# Designing a nanobody against a Kordiimonas helix-turn-helix protein

A glutamate near the end of one helix is the most distinctive residue of this site on a helix-turn-helix domain-containing protein from Kordiimonas sp. Its acidic side chain lies beside a nonpolar patch of isoleucine, leucine and alanine. The binder was a nanobody of 120 residues, and a script chose its mutations. All structures and outcomes described here were computed, and none was measured in an experiment.

Target sequence: MDNLKRTIGQRVKLLRSARHLSQEQLAEEIGRGISSISKLERGIMMPGIDTLVLLAGALNCSLDDFVRPLEDTAMKAKGRGERAHLDQEAWAVLANLDNVELKAVISTARAISDLHKSRS

Starting nanobody: QVQLQESGGGLVQPGGSLRLSCAASGSLSRFAFMGWYRQDPGKGRELVALIFGRGGLNYAGSVKGRFTISRDNAKNTVYLEMSSLKPEDTAVYYCNARPRSGGDGGPDFWGQGTQVTVSS

Numbering runs sequentially along each chain and follows no antibody scheme.

The glutamate, Glu29, was met by all three binding loops of the starting model. In CDR1, Ala32 rested against the target's Glu29 and Ile30, and Phe33 against Ile30 and Leu54. In CDR2, Phe52, Gly53 and Arg54 gathered around Glu29, while Asn58 reached the backbone of the target's Val53. In CDR3, Arg100 formed a salt bridge with Glu29, and Arg98 lay against the target's Gly31, near the like charge of its Arg32. This nanobody was the first working design, meaning the best so far, from which each candidate was made and against which it was judged.

1. With Phe33→Glu + Gly105→Val, the modelled interface deteriorated sharply. The binder's Phe33 had covered the target's Ile30 and Leu54, whereas Gly105 in CDR3 had only grazed the target's Gly31. The candidate could not be placed reliably, so its contacts were unknown. A carboxylate on a nonpolar patch near Glu29 was a plausible cause, although the valine may have contributed.

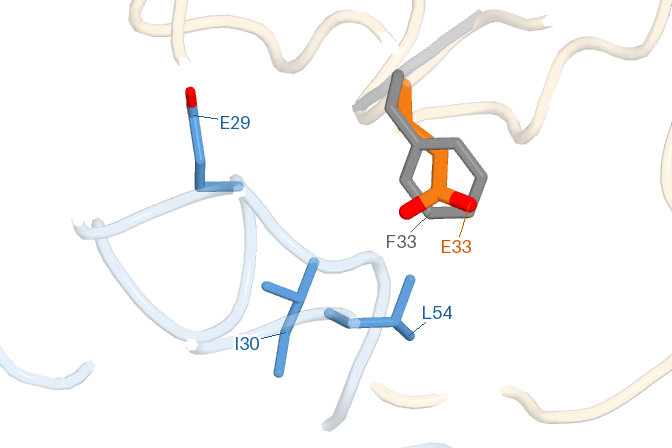
Phe33→Glu laid onto the earlier design's pose near the target's Glu29, Ile30 and Leu54, with the old side chain gray, the new one orange and target residues blue. Throughout, dashed lines are the polar contacts of just the one model drawn; only those that persist from model to model count as bonds in the text.

2. Ala32→His + Phe33→Arg made the modelled interface deteriorate severely, leaving no trustworthy pose. The binder's small Ala32 had fitted against the target's Glu29 and Ile30, where histidine may have been too bulky. Arginine might seem suited to a site with a glutamate, but the ring it replaced had faced hydrocarbon side chains. The two effects could not be separated.

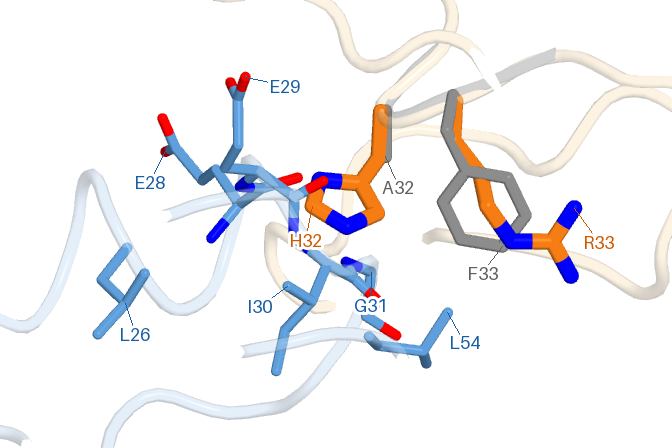
Ala32→His + Phe33→Arg laid onto the earlier design's pose, with target residues including Glu29, Ile30 and Leu54.

3. Asn58→Ala left the modelled interface essentially unchanged. The binder's asparagine had hydrogen-bonded to the backbone of the target's Val53, and alanine merely brushed Val53 and Gly57. That bond apparently added little, perhaps because an exposed amide can bond to water about as well. The working design kept Asn58.

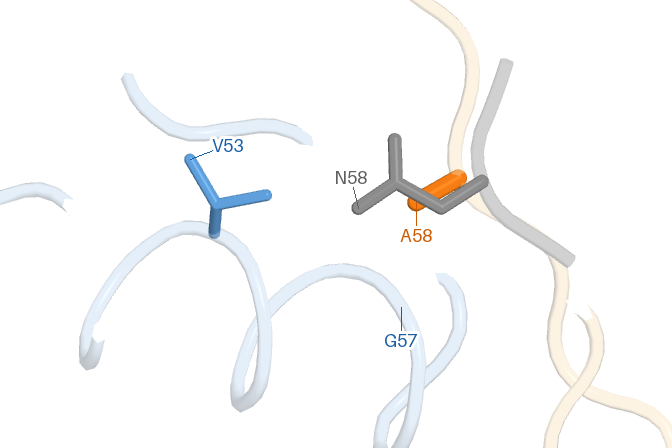
Asn58→Ala beside the target's Val53 and Gly57.

4. After Arg54→Ser + Arg98→Ser, the modelled interface deteriorated greatly. The binder's Arg54 had lain against the target's Leu21 and Glu29, holding the latter through a salt bridge and a backbone hydrogen bond. Arg98 had rested on the target's Gly31. No dependable pose emerged, which suggested that any relief of repulsion from the target's Arg32 was outweighed by the loss of one or both long side chains.

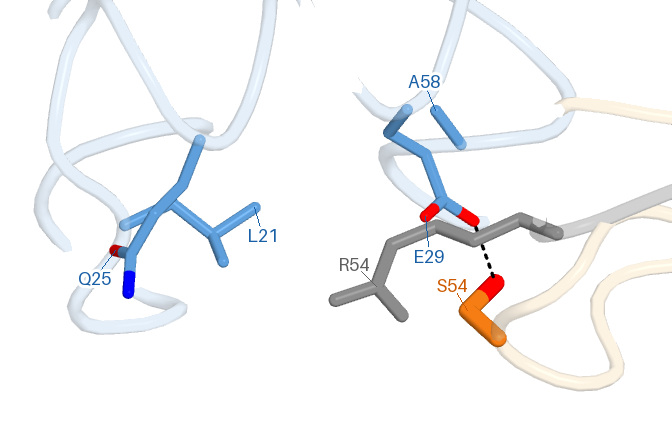
Arg54→Ser with the target's Leu21, Gln25, Glu29 and Ala58.

5. The candidate Phe33→Leu + Gly56→Arg showed a large deterioration of the modelled interface and had no credible placement. Leucine kept binder position 33 nonpolar but lacked the flat ring that had covered the target's Ile30 and Leu54. Arginine added length and charge in CDR2, where glycine had just skimmed the target's Gly57. Either could have been responsible.

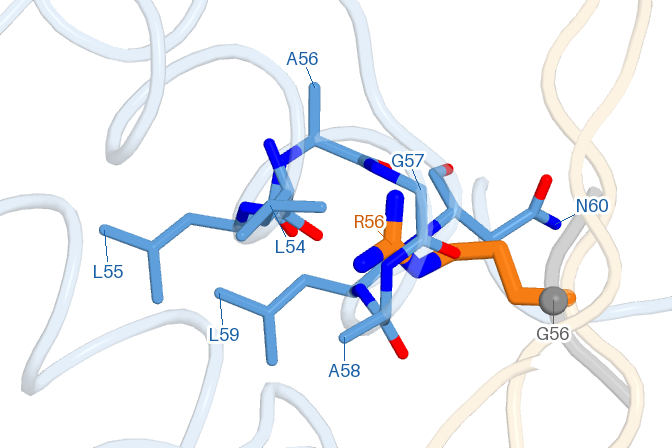
Gly56→Arg laid onto the earlier design's pose, near the target's Gly57, Ala58 and Asn60.

6. Under Phe52→Met + Arg100→Ile, the modelled interface again deteriorated heavily, and the pose became uncertain. The binder's Phe52 had bridged the target's Glu29, Leu54, Gly57 and Ala58, a surface that flexible methionine might fill less well than a rigid ring. Isoleucine also removed the salt bridge from Arg100 to Glu29, so the blame could not be assigned.

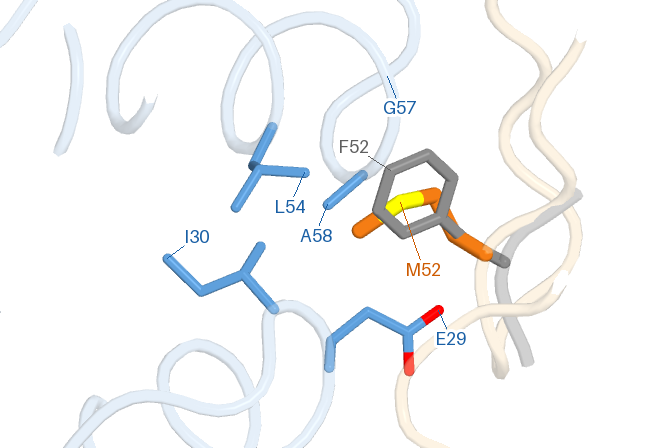
Phe52→Met laid onto the earlier design's pose, among the target's Glu29, Ile30, Leu54, Gly57 and Ala58.

7. With Arg100→Lys, the modelled interface improved. The binder's arginine had paired with the target's Glu29, whereas lysine lay against the neighboring Glu28, keeping a positive charge near this acidic stretch. The salt bridge was evidently dispensable, though the contacts did not explain why the exchange helped. This candidate became the working design.

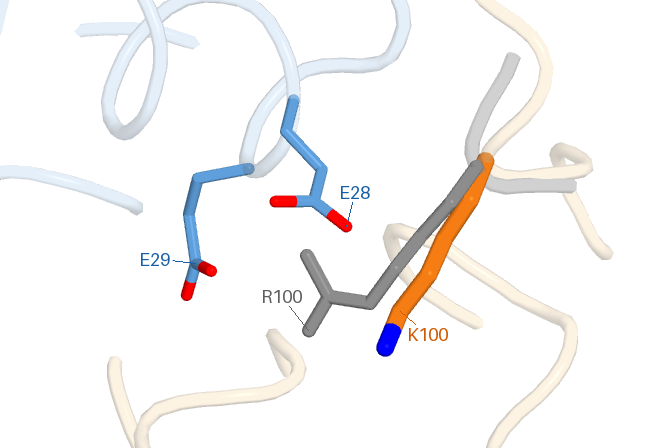
Arg100→Lys beside the target's Glu28 and Glu29.

8. Phe33→Tyr + Gly105→Asp improved the modelled interface. Tyrosine preserved the aromatic contact with the target's Ile30 and Leu54. The binder's Gly105 had by then been grazing the target's Arg32, but aspartate found no lasting partner. Elsewhere, the binder's Arg98 gained a hydrogen bond to the backbone of the target's Gly31, possibly because CDR3 settled differently. Neither mutation could be credited alone, and both were carried forward.

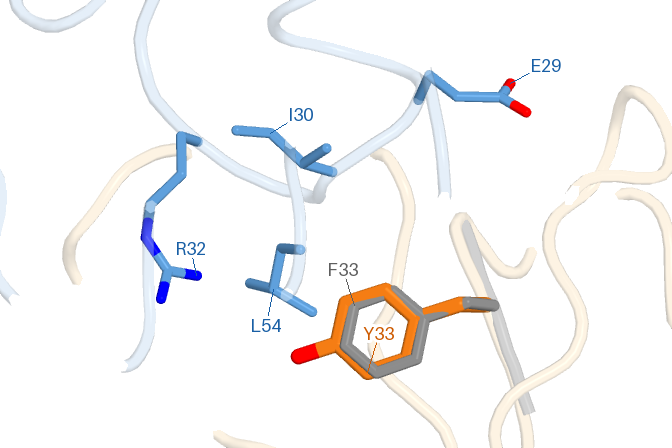
Phe33→Tyr with the target's Glu29, Ile30, Arg32 and Leu54.

9. A steep deterioration of the modelled interface followed Arg54→His + Asn58→Ser. In the working design, Arg54 lay along the target's Leu21 and Glu29, with a backbone hydrogen bond to Glu29 but no longer a salt bridge. Histidine hydrogen-bonded to Glu29 and to the backbone of the target's Ala58, yet lost Leu21. Serine gave up the bonds Asn58 then made to the backbone of the target's Val53 and Gly57. The binder's Phe52 and Gly53 also lost their hold on Glu29, so the new bonds seemed a poor exchange for a disturbed loop.

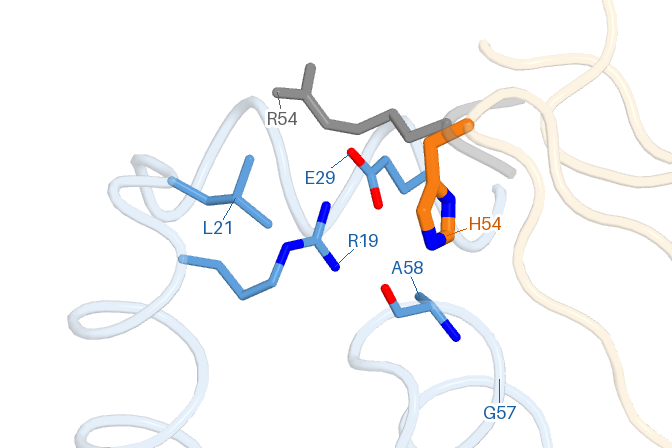
Arg54→His among the target's Arg19, Leu21, Glu29, Gly57 and Ala58.

10. With Tyr33→Arg + Gly53→Arg, the modelled interface deteriorated drastically, and no convincing pose remained. The binder lost its ring over the target's Ile30 and Leu54. Its Gly53 had approached Glu29 closely enough for a backbone hydrogen bond, which may have left little room for a side chain. Extra positive charge near the glutamate did not rescue this pair.

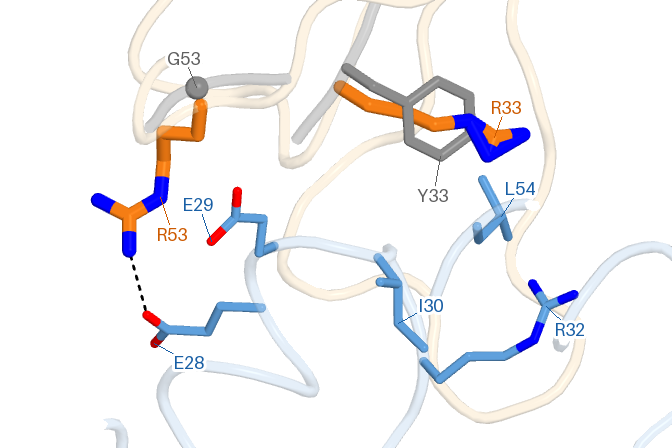
Tyr33→Arg + Gly53→Arg near the target's Glu28, Glu29, Ile30, Arg32 and Leu54.

11. Arg54→Val by itself caused the modelled interface to deteriorate markedly. Valine touched the target's Glu29 and Ala58, but the Leu21 contact and the backbone hydrogen bond to Glu29 disappeared. As in the histidine candidate, the binder's Phe52 and Gly53 let go of Glu29. This single mutation implied that the long arginine helped seat its CDR2 neighbors, a role consistent with the serine and histidine results.

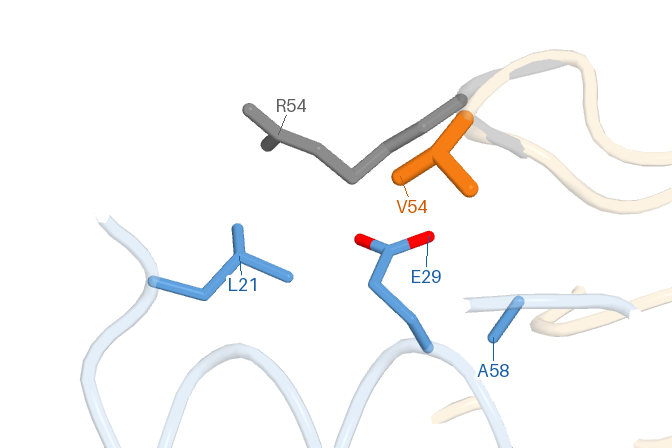
Arg54→Val with the target's Leu21, Glu29 and Ala58.

12. For Gly56→Asn, the modelled interface held about level. Where the binder's glycine had scarcely met the target's Gly57, asparagine hydrogen-bonded to the backbone of Gly57 and Ala58. Helix ends often expose carbonyls that suit an amide, but here the bonds brought no clear gain. The mutation was not adopted at this step.

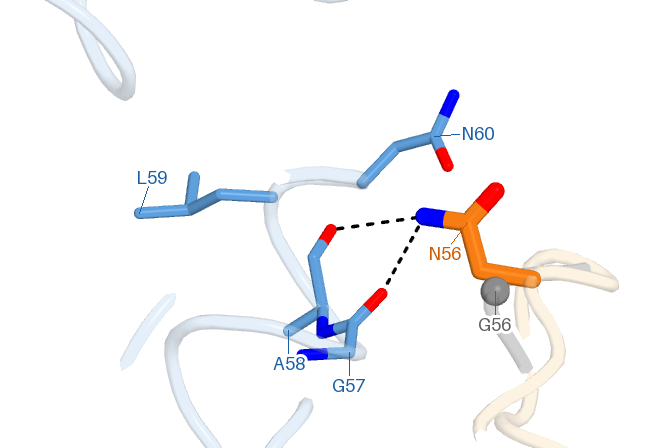
Gly56→Asn beside the target's Gly57, Ala58, Leu59 and Asn60.

13. Phe52→Thr + Asp104→Tyr brought a major deterioration of the modelled interface, with no reliable pose. Threonine was probably too small to replace the binder's ring across the target's Glu29, Leu54, Gly57 and Ala58. Tyrosine meanwhile removed a CDR3 carboxylate that had hydrogen-bonded to the target's Ser36 and the backbone of its Gly33. Both losses could have mattered.

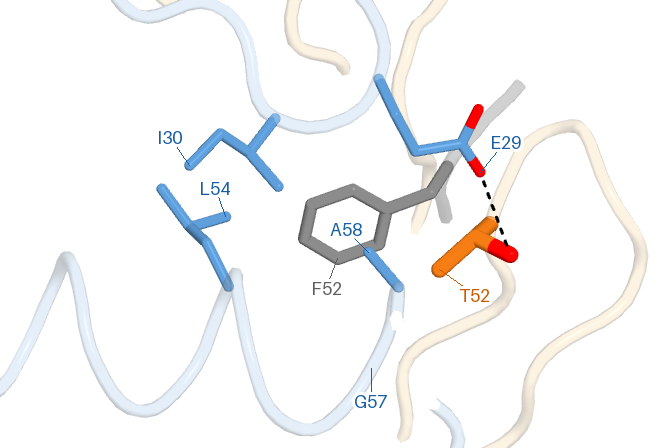
Phe52→Thr among the target's Glu29, Ile30, Leu54, Gly57 and Ala58.

14. With Phe52→His + Leu57→Asn, the modelled interface deteriorated, though less than with the other replacements of Phe52. Histidine kept the same target neighbors and added hydrogen bonds to the backbone of Glu29 and Leu54. Binder position 57 only skirted the target's Gly57, before and after. A ring thus seemed to preserve the fit while a polar one suited this surface less well, although an effect of Asn57 could not be excluded.

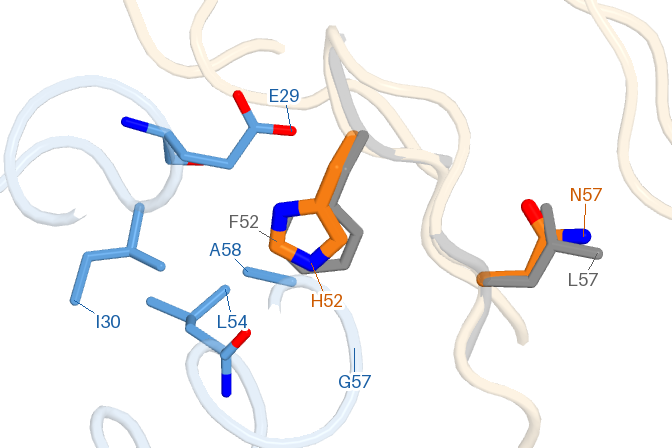
Phe52→His + Leu57→Asn with the target's Glu29, Ile30, Leu54, Gly57 and Ala58.

15. The single mutation Gly56→Leu made the modelled interface deteriorate sharply, and the nanobody could no longer be positioned with confidence. The glycine's faint contact with the target's Gly57 did not explain such a loss. Since asparagine had been tolerated, the CDR2 turn may have needed a backbone shape that glycine and asparagine adopt readily, or leucine may have crowded the target's polar backbone. Either reading would also fit the arginine candidate.

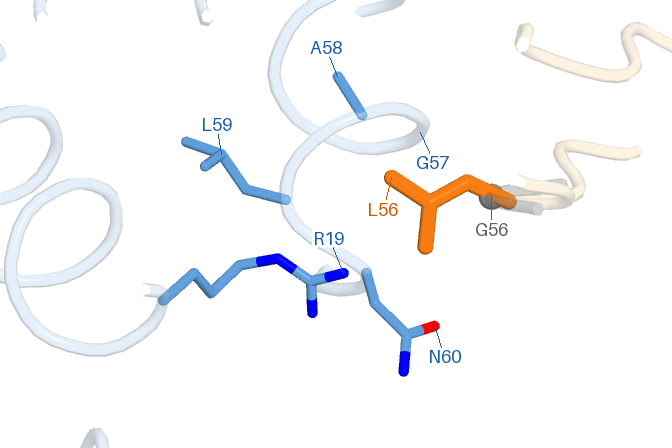
Gly56→Leu laid onto the earlier design's pose, near the target's Arg19, Gly57, Ala58 and Asn60.

16. Tyr33→Val + Leu57→Pro led to a severe deterioration of the modelled interface and an unresolved pose. Valine offered less reach than tyrosine toward the target's Ile30 and Leu54. The binder's Leu57 had hardly engaged the target, but proline restricts the backbone and could have distorted CDR2, so the cause remained ambiguous.

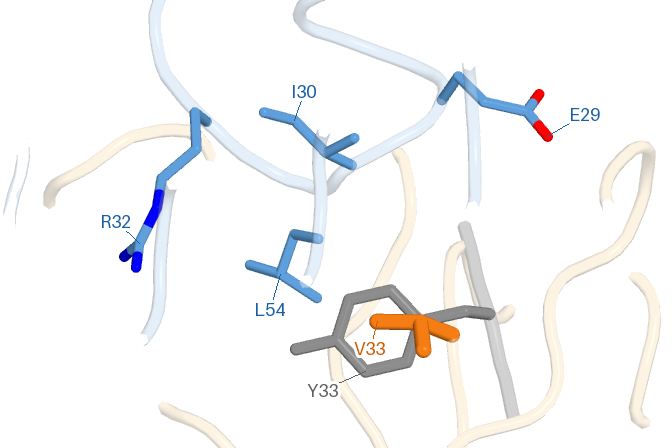
Tyr33→Val with the target's Glu29, Ile30, Arg32 and Leu54.

17. With Gly56→Asn + Asn58→Leu, the modelled interface improved. The binder's Asn56 hydrogen-bonded to the backbone of the target's Ala58, while Leu58 replaced backbone hydrogen bonds to the target's Val53 and Gly57 with nonpolar contact against the same residues. Because Gly56→Asn alone had changed little, leucine probably supplied the gain, alone or together with Asn56. A glycine in a helix leaves a shallow surface that leucine can cover and alanine may be too short to reach. Both mutations were kept.

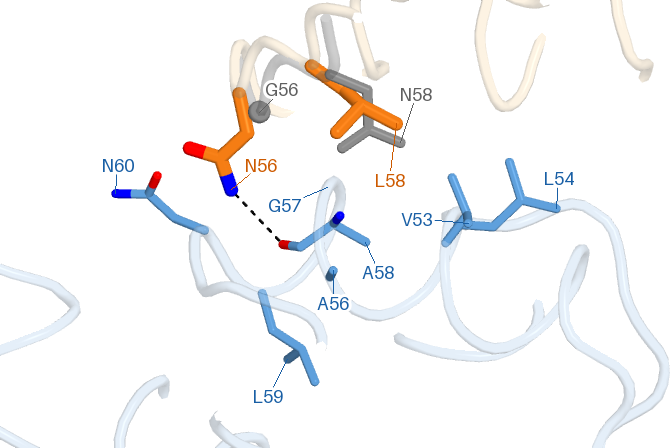
Asn58→Leu + Gly56→Asn along the target's Val53, Leu54, Gly57 and Ala58.

That last candidate was the best overall, carrying Phe33→Tyr + Gly56→Asn + Asn58→Leu + Arg100→Lys + Gly105→Asp. Its modelled interface was greatly improved over the start and was predicted with confidence.

Final nanobody: QVQLQESGGGLVQPGGSLRLSCAASGSLSRFAYMGWYRQDPGKGRELVALIFGRGNLLYAGSVKGRFTISRDNAKNTVYLEMSSLKPEDTAVYYCNARPKSGGDDGPDFWGQGTQVTVSS

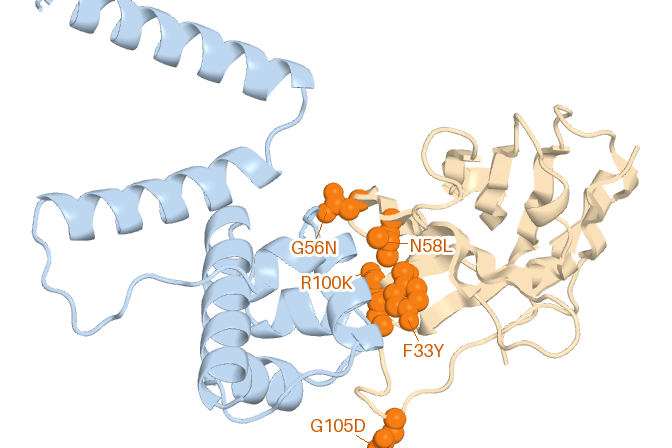
The whole final complex, with the target pale blue, the binder pale orange and side chains that differ from the start as orange spheres.

For this target, the predictions favored a binder that enclosed Glu29 and covered the nonpolar patch beside it. The core was an aromatic ring at binder position 33 over the target's Ile30 and Leu54, with Phe52, Gly53 and Arg54 seated around Glu29 and the small Ala32 alongside. Arg54 had the most direct support, while evidence for the others came from paired mutations. At the edges, the models favored leucine at binder position 58, glycine or asparagine at 56, and lysine at 100. They also retained Arg98 and Asp104 in CDR3, bonded to the target's Gly31, Gly33 and Ser36.

The predictions argued against charged or nonaromatic replacements for the rings, shorter side chains at binder position 54, leucine at 56 and, less certainly, bulk at 32 or 53. Additional hydrogen bonds or positive charges did not in themselves improve the modelled interface, which appeared to depend more on close packing and a well-seated CDR2.